Q: The target is a bacterial NIF system FeS cluster assembly NifU C-terminal domain-containing protein, possibly just one domain of it, and the binder is a 79-residue minibinder.

Target: MTPEIAEQLKTSLTELVAQDGGAIELVQFTNDSIEFDLLLGDEGCADCVMPKQFLERIIFEKAQSICKDLKSVTLNDPR

Starting binder: SLRVRRLGRRLAREYVKLAGVNESAVIITDGGVRPKPEQLEGLEEEERAKVRRVARMARRIMRKAVEFFLREEAKAANQ

This is the structural model for those sequences.
Amino acid sequence: MTPEIAEQLKTSLTELVAQDGGAIELVQFTNDSIEFDLLLGDEGCADCVMPKQFLERIIFEKAQSICKDLKSVTLNDPR
Amino acid sequence: SLRVRRLGRRLAREYVKLAGVNESAVIITDGGVRPKPEQLEGLEEEERAKVRRVARMARRIMRKAVEFFLREEAKAANQ
Repeated sequence: MTPEIAEQLKTSLTELVAQDGGAIELVQFTNDSIEFDLLLGDEGCADCVMPKQFLERIIFEKAQSICKDLKSVTLNDPR
Repeated sequence: SLRVRRLGRRLAREYVKLAGVNESAVIITDGGVRPKPEQLEGLEEEERAKVRRVARMARRIMRKAVEFFLREEAKAANQ
């Protein structure tokens, strides 16, 4: 994928966690994979953020329309 | 859209299974996720609390997913 698509996916994933006090960092990406870190501050609601596999699934579903070759979305969740 | 709502319900069901709650203990509709009152009878308070907690998170997952993809559909319609 391109850096532009990677930033679009980061922005989308950030929207899913921002109301719960979460943030997203882009770790790396390849032609067919992307990796993020979930950042939860001390004041965030860790119990409000859904398990990572559901966030990964939502982003993967979005990505099918803009990067058909994508095979893997990984969210590193420190919880 | 019907596709988005089906995805939301599927994710909610997957979460209930992940959490170790019997799918028959909850009602999943487009309007929400609720414990079945008759399935809570006979359960200890700790297990009833777990079913309620699981239903709340499943509802949150469904709502976030549906709202996310309805916004995505609206963006696509403007292009």

Where do they meet?

A: The site is mostly helical, with hydrophobic target residues such as Leu16, Met50, Phe54 and Ile58 among charged ones such as Glu15, Asp20, Arg57 and Lys62. The binder faces it with helices 1 and 3. All structures and binding effects here are computed, not measured.

Q: Each variant builds on the best design so far. What happens with R10E and Y15N in helix 1?

A: The binder's Arg10 sits near the like charge of target Arg57, while its Tyr15 rests against target Pro51 and Phe54. With both changes, predicted affinity decreases. Glu10 forms a salt bridge with Arg57, but Asn15 reaches only Phe54. Losing the aromatic ring may outweigh the better charge pairing, though neither change is isolated.

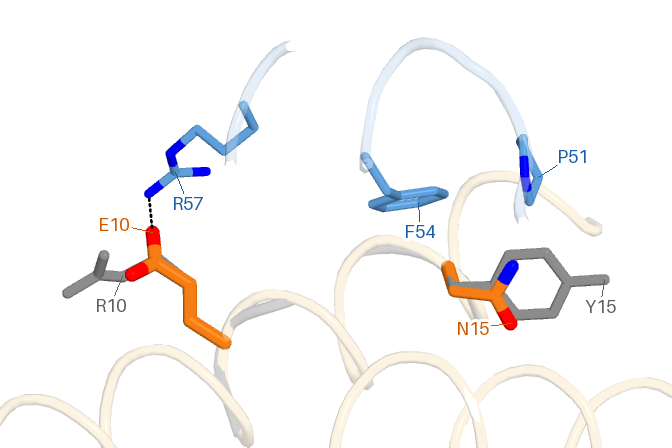
R10E and Y15N near target Pro51, Phe54 and Arg57, with old side chains gray, new ones orange and target residues blue. Here and below, any dashes link polar atoms that lie close in one sampled model; the text follows the consensus of the predictions, so the two can differ.

Q: What about L11M with E14Y, on the same helix?

A: Leu11 and Glu14 both lie against target Phe54, and Glu14 pairs with target Arg57. This variant underperforms badly in silico. Met11 reaches target Phe54, Arg57 and Ile58, while Tyr14 keeps Phe54 but gives up the salt bridge. Binder Leu18 also leaves target Pro51. The lost charge pair is one plausible cause.

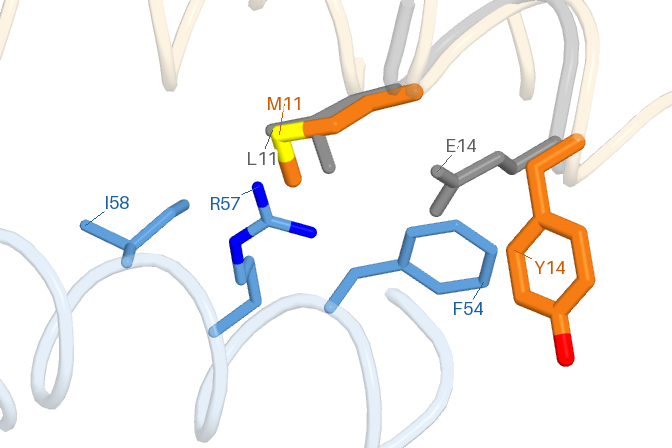
L11M and E14Y beside target Phe54, Arg57 and Ile58.

Q: How does M57I in helix 3 fare?

A: Met57 nestles against target Cys48 and Met50. The predicted effect is negative. Ile57 finds no lasting contact, and binder Arg60 and Ile61 lose some packing too. Isoleucine is also hydrophobic, but its shorter, branched side chain probably lacks the reach.

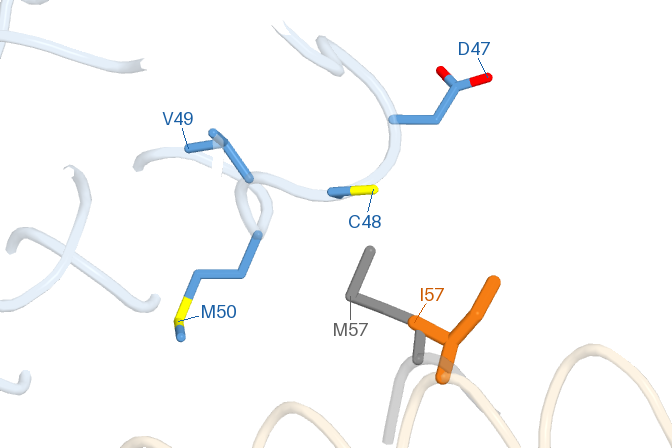
M57I with target Asp47, Cys48, Val49 and Met50.

Q: And F69H, further along helix 3?

A: Phe69 covers target Ile58, Glu61 and Lys62. The change is predicted to diminish binding greatly. His69 touches the same residues and adds a hydrogen bond to the Ile58 backbone, so its contacts do not explain the drop. Burying a more polar ring may be costly.

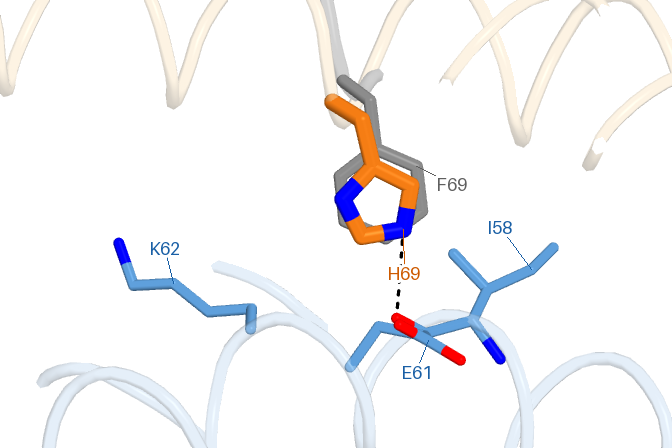
F69H beside target Ile58, Glu61 and Lys62.

Q: What does M57Q do?

A: It replaces the methionine lying against target Cys48 and Met50, and is predicted to be deleterious. Gln57 hydrogen-bonds to the backbone of target Asp47 but loses that packing. Together with the isoleucine result, this suggests that the position needs both length and hydrophobic character.

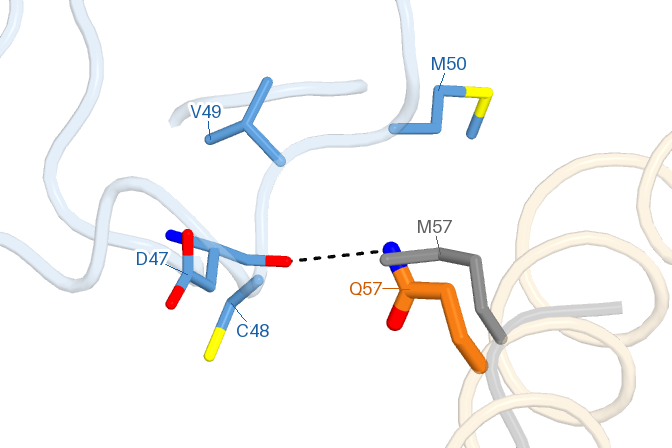
M57Q near target Asp47, Cys48, Val49 and Met50.

Q: What about F68V in helix 3?

A: Phe68 sits among target Ser12, Leu16, Ile58 and Lys62. Predicted affinity decreases sharply. Val68 retains only Leu16 and Lys62, and the neighboring binder Phe69 loses Ile58. Valine likely leaves much of the ring's space between the target helices unfilled.

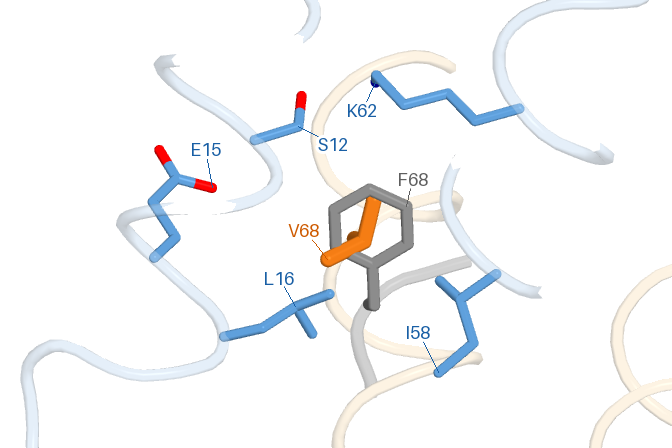
F68V with target Ser12, Glu15, Leu16, Ile58 and Lys62.

Q: How does R10P compare?

A: Arg10 lies close to the positive target Arg57. The variant underperforms in silico. Pro10 removes that repulsion and makes no stable contact. Proline lacks the backbone NH used in helical hydrogen bonds, so it may disturb helix 1.

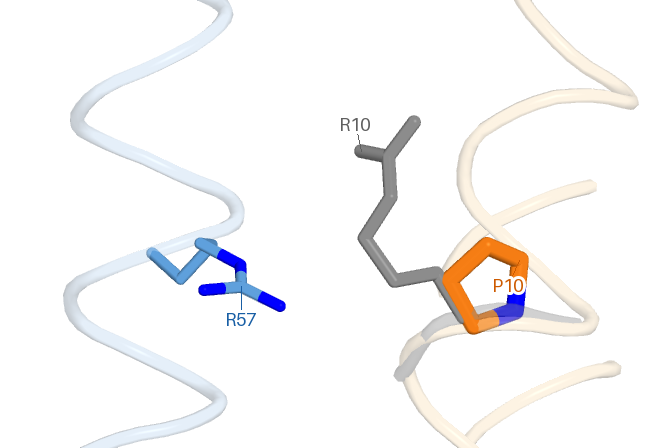
R10P with target Arg57.

Q: And E23L, in a binder loop?

A: Glu23 has no persistent contact with the target. The change is predicted to be neutral. Leu23 has none either, which probably explains the tolerance. The starting binder remains the best design so far.

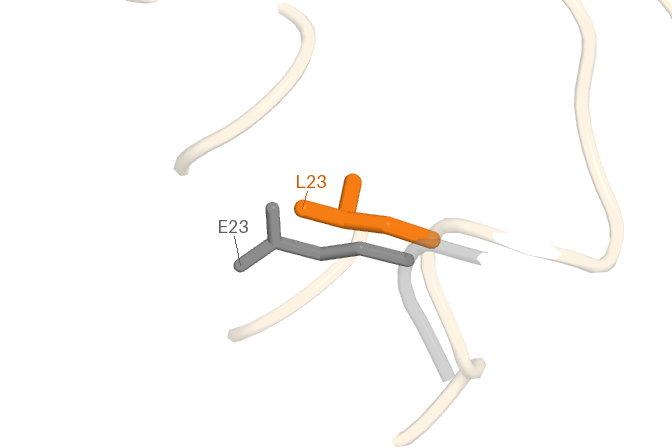
E23L, with no target residue near enough to be drawn.

Q: What happens with E72F and K75I, toward the end of helix 3?

A: Glu72 leans on target Lys62 and forms a salt bridge with it, while Lys75 has no regular partner. This variant outperforms the starting binder in silico. Phe72 lies against target Gln8, Leu9, Ser12, Lys62 and Ile66, and Ile75 against target Gln8, Thr11 and Ser12. Binder Glu67 also gains a hydrogen bond to target Gln19. The extended interface probably more than repays the lost salt bridge. Both changes are carried forward.

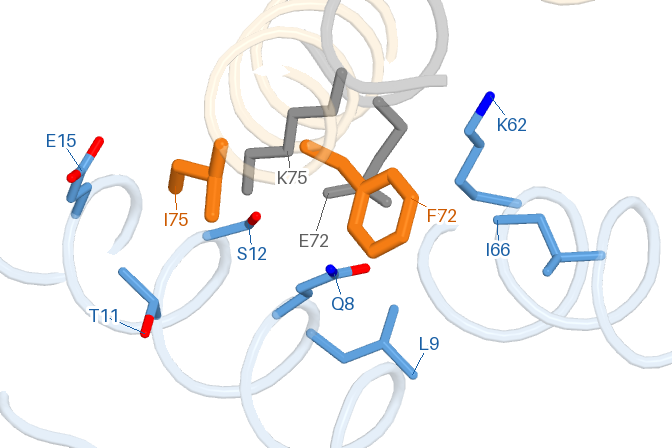
E72F and K75I near target Gln8, Leu9, Thr11, Ser12, Lys62 and Ile66, with the old binder laid onto the new pose.

Q: On that background, what does F68W do?

A: Phe68 is now surrounded by target Leu9, Ser12, Leu13, Leu16, Ile58, Ile59 and Lys62. The predicted effect is strongly negative. Trp68 keeps all but Leu9 and hydrogen-bonds to the Ile58 backbone, yet binder Ile75 loses target Thr11 and Ser12. The larger ring may fit poorly and displace the end of the helix.

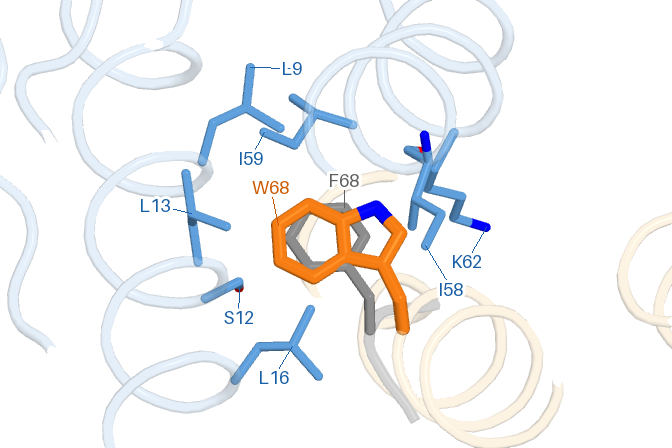
F68W among target Leu9, Ser12, Leu13, Leu16, Ile58, Ile59 and Lys62.

Q: How about R71F in helix 3?

A: Arg71 lies along target Glu15 and forms a salt bridge with it. The change is predicted to boost binding. Phe71 contacts target Ser12, Glu15 and Leu16. Elsewhere, the backbone of binder Phe72 gains a hydrogen bond to Ser12, and binder Arg3 pairs with target Glu61. Extending the packing toward Leu16 is plausibly worth more than a salt bridge competing with water. R71F joins the best design so far.

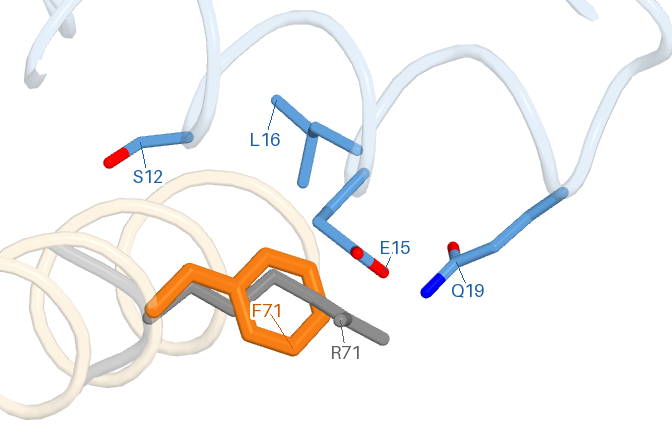
R71F beside target Ser12, Glu15, Leu16 and Gln19.

Q: What follows from F72H?

A: Phe72 touches target Gln8, Leu9, Ser12, Lys62 and Ile66, with its backbone bonded to Ser12. Histidine is predicted to be highly deleterious. His72 only grazes Lys62, and binder Arg3 and Leu7 lose target Glu61. The more polar ring apparently fails to settle where phenylalanine does and makes no compensating hydrogen bonds.

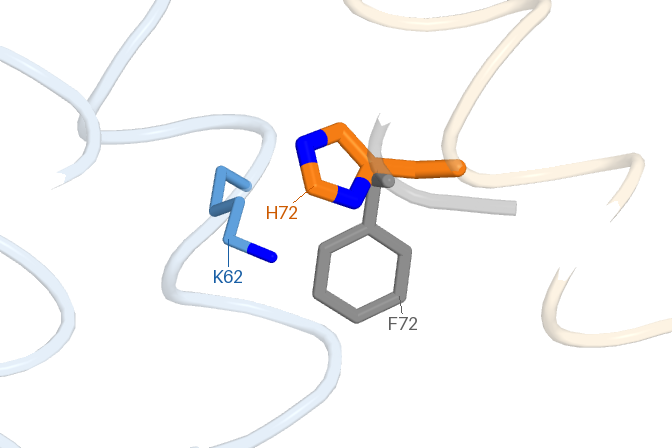
F72H near target Lys62, with the old binder laid onto the new pose.

Q: And F72T together with I75N?

A: Phe72 occupies that same patch, and Ile75 meets target Gln8, Thr11 and Ser12. Predicted affinity is about unchanged. Thr72 packs against target Gln8 and Lys62, hydrogen-bonds to Ser12, and makes backbone hydrogen bonds to Gln8 and Ser12. Asn75 hydrogen-bonds to target Ser12 and Glu15. Polar contacts seem able to stand in for hydrophobic packing here, but with no gain, Phe72 and Ile75 stay.

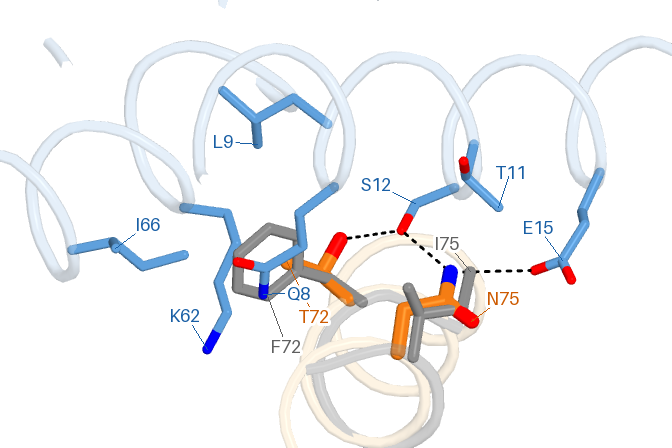
F72T and I75N with target Gln8, Leu9, Thr11, Ser12, Glu15, Lys62 and Ile66.

Q: What does R10K do in helix 1?

A: Arg10 still neighbors target Arg57. The predicted effect is neutral. Lys10 keeps a positive charge near Arg57 and also suits a helix, so presumably little is altered. Arg10 is retained.

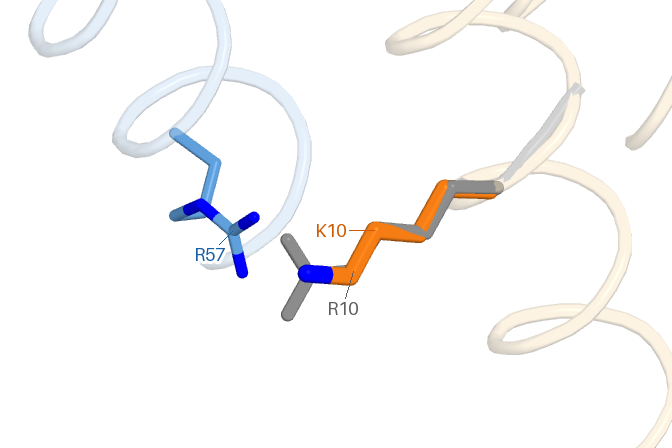
R10K beside target Arg57.

Q: How does F72E fare?

A: It restores the starting residue where Phe72 spans target Gln8, Leu9, Ser12, Lys62 and Ile66. Predicted affinity decreases steeply. Glu72 recovers the salt bridge to Lys62 but loses the packing and sits near the negative target Glu15. Binder Phe68 also loses target Leu9. This reversal suggests that Phe72 matters in its own right, and that the salt bridge is a poor substitute.

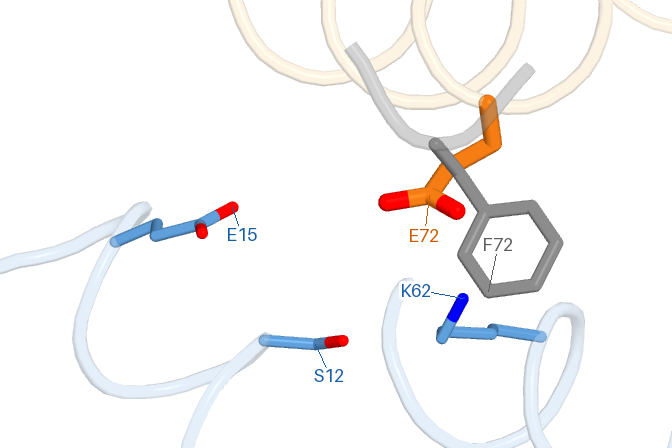
F72E near target Ser12, Glu15 and Lys62, with the old binder laid onto the new pose.

Q: What about E14F with Y15T?

A: Binder Glu14 pairs with target Arg57, and binder Tyr15 covers target Pro51 and Phe54. The variant underperforms by a wide margin in silico. Its placement on the target is too uncertain to describe new contacts. Removing both the charge pair and the tyrosine ring may loosen helix 1 from the site, though their shares cannot be separated.

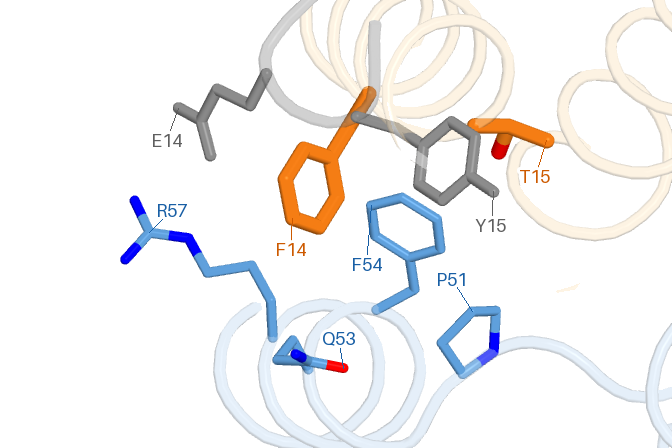
E14F and Y15T with target Pro51, Gln53, Phe54 and Arg57.

Q: And F68D?

A: Phe68 fills the pocket lined by target residues including Leu9, Leu13, Leu16, Ile58 and Ile59. Aspartate is predicted to diminish binding severely. No reliable binding arrangement emerges, but a short, charged side chain would likely both underfill this pocket and be costly to bury.

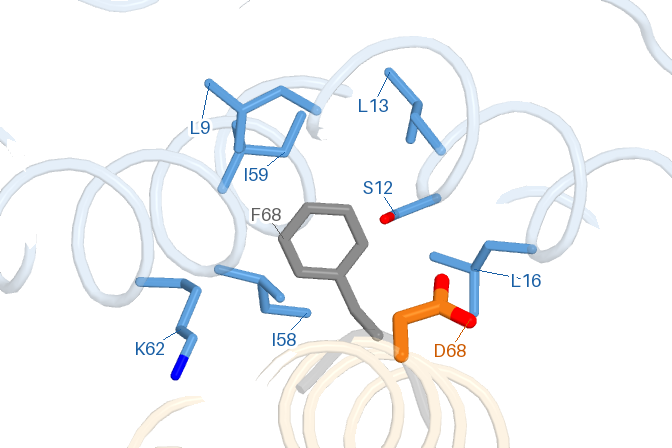
F68D among target Leu9, Leu13, Leu16, Ile58 and Ile59, with the variant laid onto the earlier design's pose.

Q: What happens with R3K, early in helix 1?

A: Arg3 forms a salt bridge with target Glu61. The variant performs about equally in silico. Lys3 holds no lasting contact, which suggests that this bridge contributes little. The change is not kept.

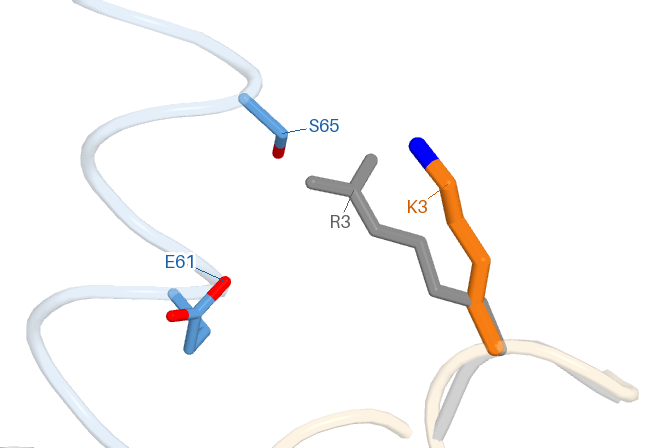
R3K near target Glu61 and Ser65.

Q: Which design is best overall?

A: The one carrying R71F, E72F and K75I. It outperforms the starting binder in silico, and its interface is predicted with confidence.

Final binder: SLRVRRLGRRLAREYVKLAGVNESAVIITDGGVRPKPEQLEGLEEEERAKVRRVARMARRIMRKAVEFFLFFEAIAANQ

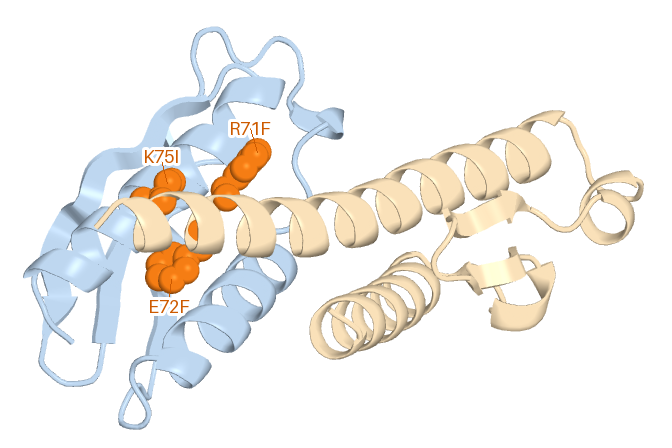
The final complex, with the target pale blue, the binder pale orange and the side chains changed by R71F, E72F and K75I as orange spheres.

Q: What does this target want from a binder?

A: The predictions favor a well-fitted hydrophobic face on binder helix 3. Phe68 fills the pocket between the target helices, where smaller, larger and charged replacements all fare much worse. Position 69 favors phenylalanine over histidine, position 71 favors it over arginine, and position 57 favors methionine's long, nonpolar reach toward target Cys48 and Met50. Binder positions 72 and 75 can either pack, as phenylalanine and isoleucine, or hydrogen-bond, as threonine and asparagine together.

On helix 1, the predictions favor keeping Leu11 and Tyr15 against target Phe54 and Glu14 opposite target Arg57, although that evidence comes from paired changes. They argue against proline at binder position 10, against histidine or glutamate at 72, and against assuming that an added hydrogen bond or salt bridge will repay lost packing.